Student: The target is the DUF6922 domain-containing protein from Clostridia, perhaps only one domain of it, and its sequence is: MKLEVKRVEKTLPEEFKVYFWDVELCDLNIEKHKRFIIERILNFGDHRALKWVLSNYDEATIKEVVQNSRNLTPKTARFWQYYFKLSEEEMRCFIKH
The binder is a 63-residue minibinder, and its starting sequence is: SPEKDRILAEAMSYWQALDEEEDNDEALKILQEILDAYKDPGASAEEMQAALERLKRHMEENQ

The two are predicted to dock like this:
Amino acid sequence: MKLEVKRVEKTLPEEFKVYFWDVELCDLNIEKHKRFIIERILNFGDHRALKWVLSNYDEATIKEVVQNSRNLTPKTARFWQYYFKLSEEEMRCFIKH
Amino acid sequence: SPEKDRILAEAMSYWQALDEEEDNDEALKILQEILDAYKDPGASAEEMQAALERLKRHMEENQ
Repeated sequence: MKLEVKRVEKTLPEEFKVYFWDVELCDLNIEKHKRFIIERILNFGDHRALKWVLSNYDEATIKEVVQNSRNLTPKTARFWQYYFKLSEEEMRCFIKH
Repeated sequence: SPEKDRILAEAMSYWQALDEEEDNDEALKILQEILDAYKDPGASAEEMQAALERLKRHMEENQ
């Protein structure tokens, strides 16, 4: 039996190109590059990009990125700290060395 | 909801534009209220917007 599934490549909406100025959108894979995609949209995205991230990744995935990223701007990190009710010690962006 | 999504993004934009010297415990409490309203299905978009307006007013009054 052959399953006829048209493989639809999940790619970022074209309007998000402005947030990914340094790569080709076709080179981004939503699963493989999820940290990079989430970081960029949380830092720079508009309301549509934010809605897209919240719709395409579960909150546990987004929370893990927020906790482990060193690439969030200070204001972005603080905003999502409060969204997820995280302490500073739980976030790499706030751990100083 | 689409209206809550827009308010969340506005809150994020406003927050990112604030001078760092204006971050304080009260501003953070109000931010928490905005975020809680976003995540609470029982909270209206109007409730969320009202909390955002309170954050804006607080920050303006402490300049």
How does this design sit on the target before any edit?

Tutor: In the model, two binder helices lie against a largely helical surface of the target. From the first helix, Leu8, Met12 and Trp15 all reach the target's Phe79. Met12 also touches the target's Leu42 and Trp80, while Ala9 rests on its His47. From the second helix, Leu31 and Leu35 approach Phe79 too, and Leu35, Tyr38 and Lys39 meet the target's Tyr83. Around this greasy middle are polar contacts, such as the salt bridge from the binder's Asp36 to the target's Lys85. Keep in mind that these structures and their binding outcomes are all calculated; nobody has measured them.

Student: Start with the second helix. What does p.Leu31Val do?

Tutor: It is predicted to be deleterious, so the starting design remains the current lead. Leu31 lies against the target's Phe79, and Val31 still does. Valine is smaller, so my inference is that it fills the space beside that aromatic ring less well. The binder's Ala9 gains a contact with the target's Leu50, which evidently doesn't compensate.

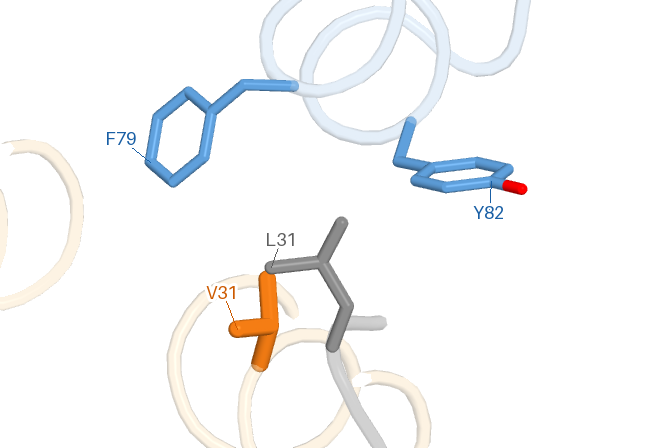
Close-up of p.Leu31Val, with the old side chain in gray, the new one in orange and the target's Phe79 and Tyr82 in blue. Here and below, any dashes link polar atoms that lie close in one sampled model; the discussion ignores those that don't recur across predictions.

Student: Further along that helix, how does p.Lys39Phe fare?

Tutor: It is inferior by the score, and the lead is unchanged. Lys39 touches the target's Tyr83 and hydrogen-bonds to its backbone. Phe39 meets the target's Leu54 instead, and the whole binder shifts. Met12 then loses Leu42, Phe79 and Trp80 on the target, picking up only His47. Perhaps the bulky aromatic ring doesn't fit where the lysine was.

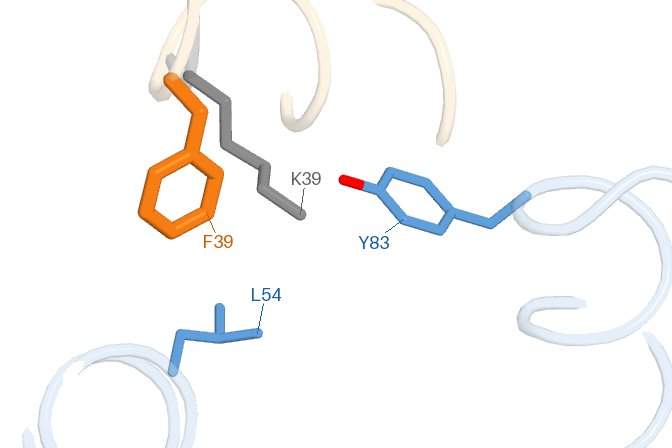
Close-up of p.Lys39Phe, with the old binder laid onto the new pose and the target's Leu54 and Tyr83 drawn.

Student: And p.Met12His, in the middle of the first helix?

Tutor: Predicted affinity increases, and this edit is carried forward into a new current lead. Met12 touches the target's Leu42, Phe79 and Trp80. His12 keeps all three, adds Leu50 and forms a hydrogen bond with Trp80. A plausible reason is that histidine's ring is both aromatic and polar, so it can lie among greasy residues and still hydrogen-bond.

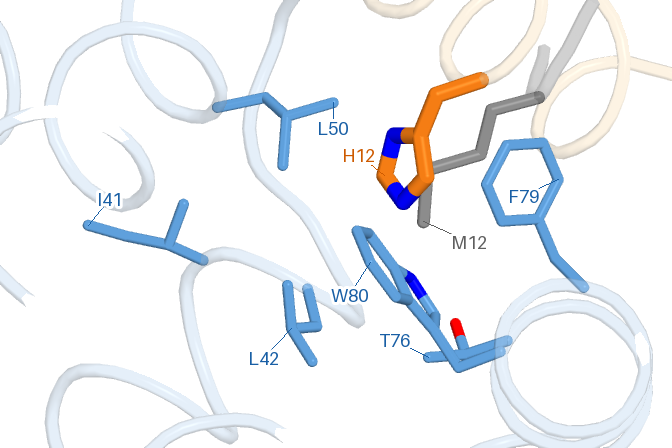
Close-up of p.Met12His, with the target's Ile41, Leu42, Leu50, Thr76, Phe79 and Trp80 drawn.

Student: With His12 in place, what about its neighbor, p.Ala11Gly?

Tutor: This one is predicted to be deleterious, and the lead stays put. Ala11 only grazes the target's Phe79, and Gly11 does the same. The visible change is next door, where His12 loses its hydrogen bond to the target's Trp80. Whether that accounts for the drop, the contacts can't say.

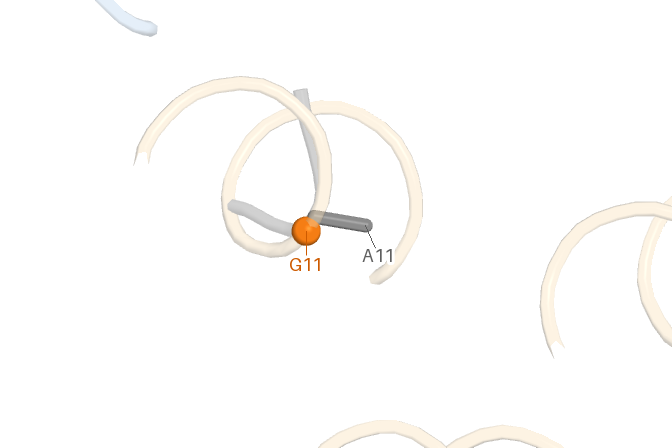
Close-up of p.Ala11Gly, where no target residue is close enough to be drawn.

Student: Back to position 31, this time with a charge: p.Leu31Arg?

Tutor: Predicted affinity decreases sharply, so the edit is dropped. Leu31's contact with the target's Phe79 disappears, and Arg31 finds no lasting partner on the target. His12 loses its hydrogen bond to Trp80, and Trp15 loses its contact with the target's Lys75, along with a hydrogen bond to that residue's backbone. Probably a long, charged side chain is a poor match for a spot facing an aromatic ring.

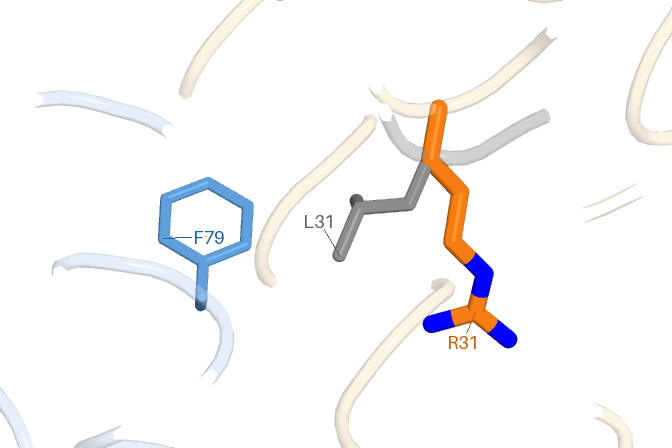
Close-up of p.Leu31Arg, with the target's Phe79 drawn.

Student: Leu8 is near the start of the first helix. Can it be larger, as in p.Leu8Tyr?

Tutor: By the score it is far inferior, and the lead holds. In the current lead, Leu8 touches the target's Phe79 and Tyr83. Tyr8 lands on His47 instead, and the binder moves. His12 gives up Phe79 and Trp80 for Asp46 and His47. Tyrosine's extra bulk may be what this site can't take.

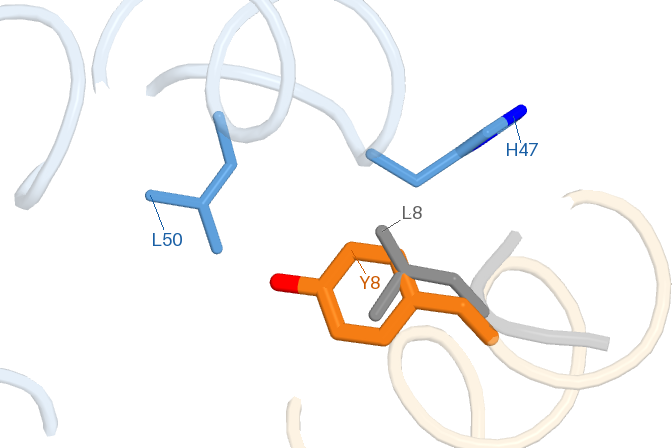
Close-up of p.Leu8Tyr, with the old binder laid onto the new pose and the target's His47 and Leu50 drawn.

Student: What happens with p.Tyr38Asp, which swaps an aromatic ring for a negative charge?

Tutor: It is predicted to be neutral, so the lead keeps Tyr38. The tyrosine touches the target's Tyr83, whereas Asp38 makes a salt bridge with its Lys51, an understandable pairing of opposite charges. The pose shifts as well: Leu8 trades Phe79 and Tyr83 for His47 and Lys51. Perhaps the new charge pair roughly offsets the lost greasy contacts.

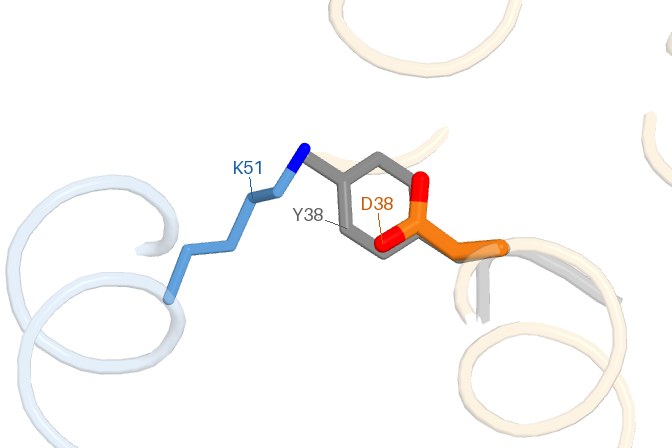
Close-up of p.Tyr38Asp, with the old binder laid onto the new pose and the target's Lys51 drawn.

Student: If not larger at position 8, then smaller: p.Leu8Val?

Tutor: Predicted affinity decreases, and Leu8 stays. Val8 keeps the target's Tyr83 and gains Leu54 but loses Phe79. Other contacts rearrange: Ala9 and Glu10 gain some, while His12 loses its hydrogen bond to Trp80 and Gln32 its contact with Tyr82. The shorter side chain probably can't cover as much of the greasy surface.

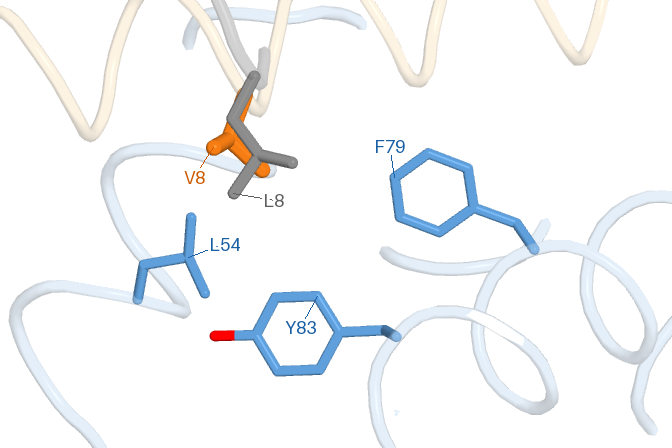
Close-up of p.Leu8Val, with the target's Leu54, Phe79 and Tyr83 drawn.

Student: Now the loop between the helices. What does p.Glu22Asp change?

Tutor: The score hardly moves, so the lead is kept. Glu22 has no lasting contact with the target, while Asp22 forms a salt bridge with its Arg78. The charges match, yet no gain is predicted. One inference is that a charge pair at this edge adds little.

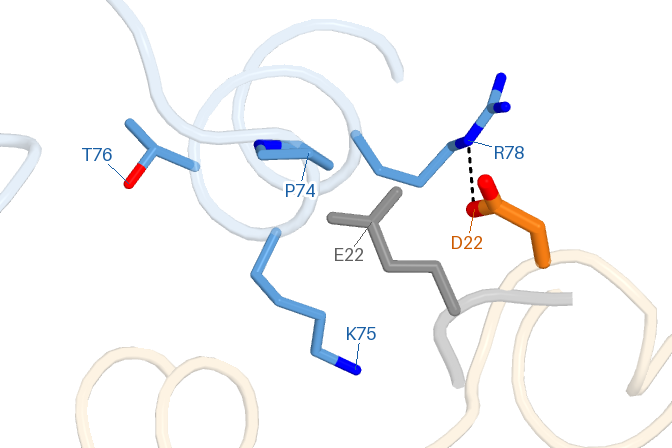
Close-up of p.Glu22Asp, with the target's Pro74, Lys75, Thr76 and Arg78 drawn.

Student: Returning to the first helix, how about p.Ala9Thr?

Tutor: This is another neutral prediction, and Ala9 remains. Ala9 sits on the target's His47; Thr9 keeps that and adds Leu50, as a slightly larger side chain might. Meanwhile His12 loses its hydrogen bond to Trp80, so that bond can vanish without a predicted penalty.

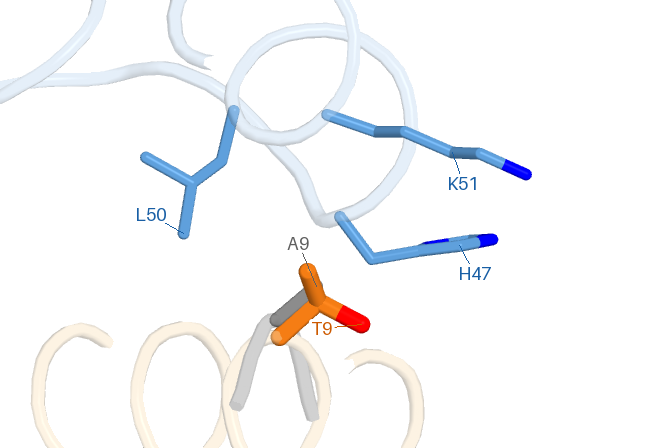
Close-up of p.Ala9Thr, with the target's His47, Leu50 and Lys51 drawn.

Student: Position 39 again, with a small greasy residue: p.Lys39Val?

Tutor: No real difference is predicted, and the lead retains Lys39. The lysine's hydrogen bond to the backbone of the target's Tyr83 is gone, and Val39 only grazes that residue. The contacts don't explain why this costs nothing, but they do suggest that the hydrogen bond isn't essential here.

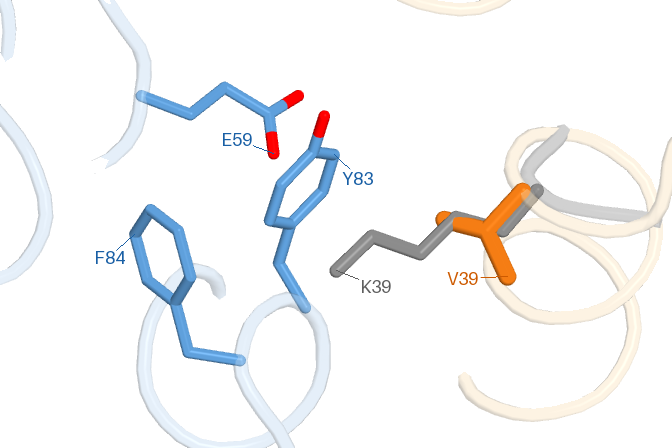
Close-up of p.Lys39Val, with the target's Glu59, Tyr83 and Phe84 drawn.

Student: Is p.Glu21Asp, in the loop, any different from its neighbor?

Tutor: It too is predicted to be neutral, leaving the lead as it is. Both Glu21 and Asp21 brush the target's Lys75 and no more. Since the negative charge is preserved, a small effect is unsurprising. His12 gains a hydrogen bond to the backbone of the target's Leu42, with no clear benefit.

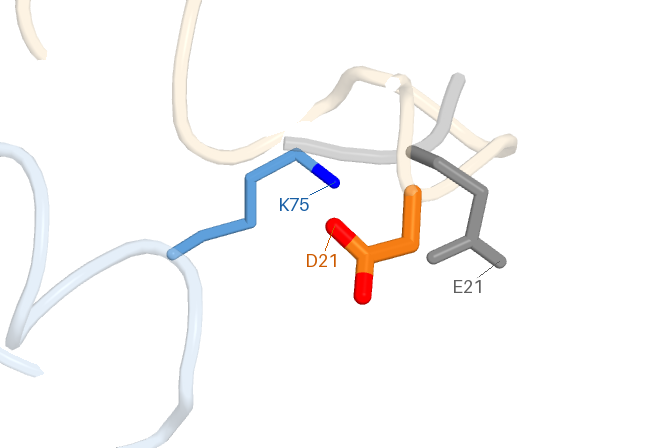
Close-up of p.Glu21Asp, with the target's Lys75 drawn.

Student: What if a greasy contact is removed outright, with p.Leu35Gly in the second helix?

Tutor: The edit is predicted to be beneficial, and it joins His12 in the new current lead. Leu35 touches the target's Phe79, Tyr82 and Tyr83, and Gly35 barely reaches Tyr83. On the other helix, Asp5 gains Lys51 and Leu54, and Leu8 gains Leu54. Perhaps losing the bulk lets the binder settle closer there, but the contact list alone doesn't explain the improvement.

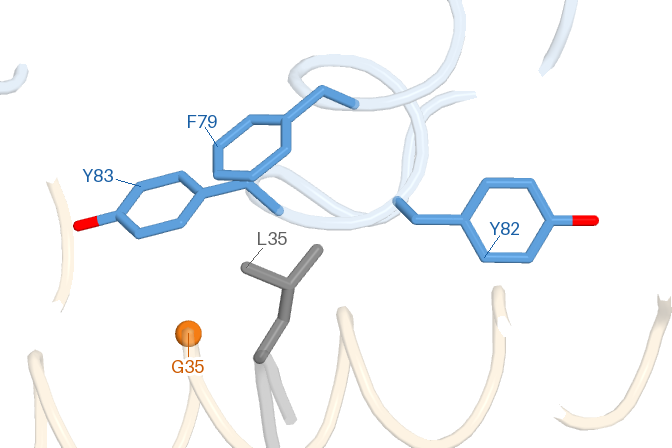
Close-up of p.Leu35Gly, with the target's Phe79, Tyr82 and Tyr83 drawn.

Student: On this new lead, how does p.Lys39Leu do?

Tutor: Predicted affinity falls heavily, so Lys39 stays. Here the lysine touches the target's Glu59 and Tyr83 and hydrogen-bonds to the Tyr83 backbone. Leu39 keeps only the Tyr83 contact. Gln32 also loses a hydrogen bond to the backbone of Tyr82. Losing a positive charge near Glu59 may matter, but valine lost it harmlessly in the earlier lead, so the size of this drop remains unexplained.

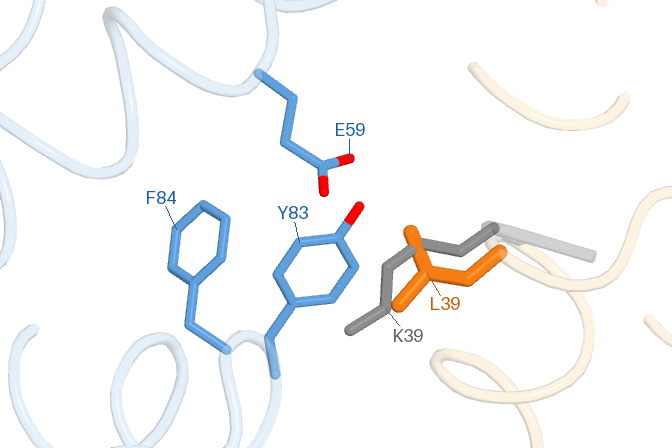
Close-up of p.Lys39Leu, with the target's Glu59, Tyr83 and Phe84 drawn.

Student: And a polar residue at position 31, p.Leu31Thr?

Tutor: It is far inferior by the score, and the lead is unchanged. Thr31 still touches the target's Phe79, but Trp15 loses its backbone's hydrogen bond to Lys75, and Gln32 loses its own to the backbone of Tyr82. Threonine is smaller and more polar than leucine, which likely suits an aromatic neighbor less.

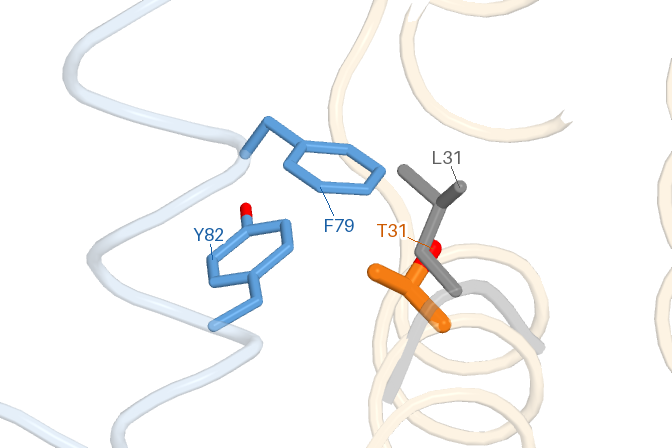
Close-up of p.Leu31Thr, with the target's Phe79 and Tyr82 drawn.

Student: Leu18 is in the loop. Does p.Leu18Ile matter?

Tutor: Hardly: the prediction is neutral, and Leu18 is kept. This residue's backbone hydrogen-bonds to the target's Lys75, and it does so with either side chain. That probably explains the tolerance. Glu22 gains some contacts nearby, while Ser13 loses its hydrogen bond to the backbone of His47.

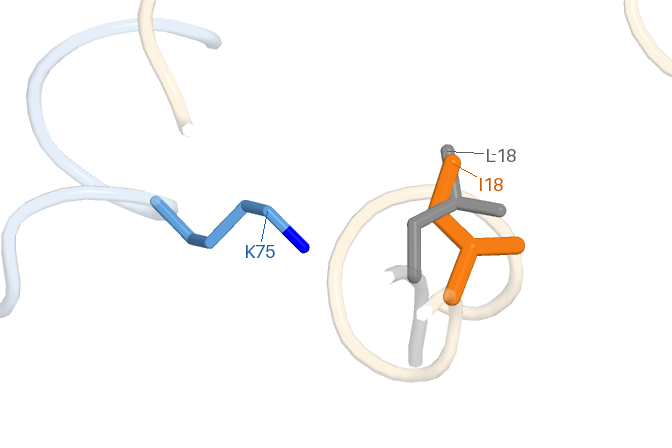
Close-up of p.Leu18Ile, with the target's Lys75 drawn.

Student: What about replacing a charge with grease, p.Glu10Leu?

Tutor: The two versions score about the same, so Glu10 stays. Both Glu10 and Leu10 rest on the target's His47. Trp15 and Leu28 each pick up Arg78, without a predicted gain. The charge at position 10 seems to matter little.

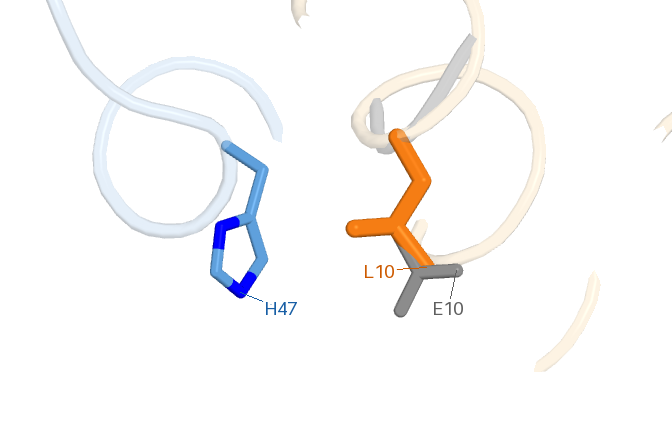
Close-up of p.Glu10Leu, with the target's His47 drawn.

Student: And p.Leu31Ile, which keeps position 31 greasy?

Tutor: That is predicted to be neutral, and Leu31 is retained. Ile31 keeps the contact with the target's Phe79. Isoleucine matches leucine in size and greasiness, which fits the result, even though Gln32 loses its hydrogen bond to the Tyr82 backbone.

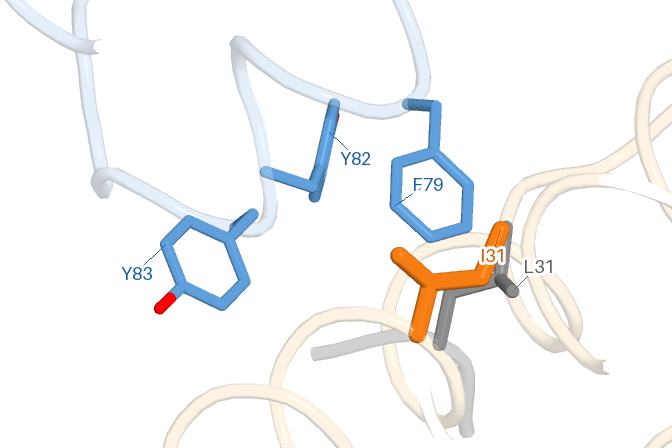
Close-up of p.Leu31Ile, with the target's Phe79, Tyr82 and Tyr83 drawn.

Student: So which design comes out on top?

Tutor: The starting design with p.Met12His + p.Leu35Gly, which is predicted to bind far better than the start. Its sequence is: SPEKDRILAEAHSYWQALDEEEDNDEALKILQEIGDAYKDPGASAEEMQAALERLKRHMEENQ

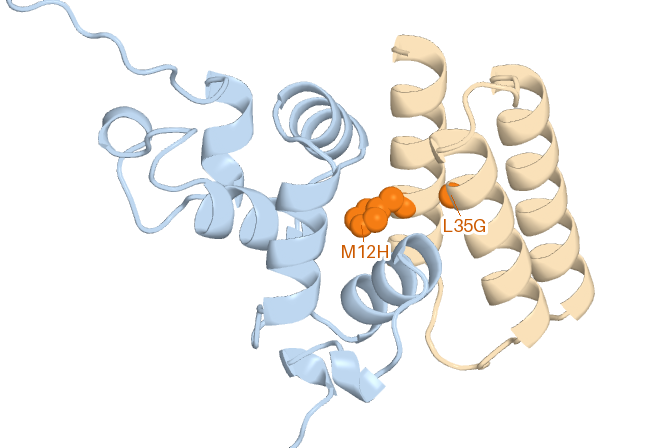
The whole final complex, with the target in pale blue, the binder in pale orange and the side chains that differ from the start as orange spheres.

Student: What, then, does this target want from a binder?

Tutor: The predictions favor a greasy core facing the target's Phe79, with polar contacts around it. At position 31, they favor a side chain of leucine's or isoleucine's size: valine is worse, and threonine and arginine are far worse. Position 8 favors leucine over both the smaller valine and the bulkier tyrosine. At position 12, histidine beats methionine among the target's Leu42, Leu50, Phe79 and Trp80, though its hydrogen bond to Trp80 may not be the whole reason.

Position 35 warns against filling every gap, since glycine is favored over a leucine with more contacts. Position 39 is best left as lysine: phenylalanine and leucine are predicted to hurt, and valine only breaks even, though these were tried in different leads. Alanine is favored over glycine at position 11, for reasons the contacts leave open.

Elsewhere there is more freedom. The single swaps tried at positions 9, 10, 18, 21, 22 and 38 are all predicted to be neutral, so an added contact or salt bridge there is no promise of tighter binding. Trp15, Gln32 and Asp36 also hold contacts in the final model, but no edit tests them directly. The predictions therefore favor protecting the greasy contacts at 8 and 31, keeping His12 and Gly35, and avoiding charge or lost bulk at position 31.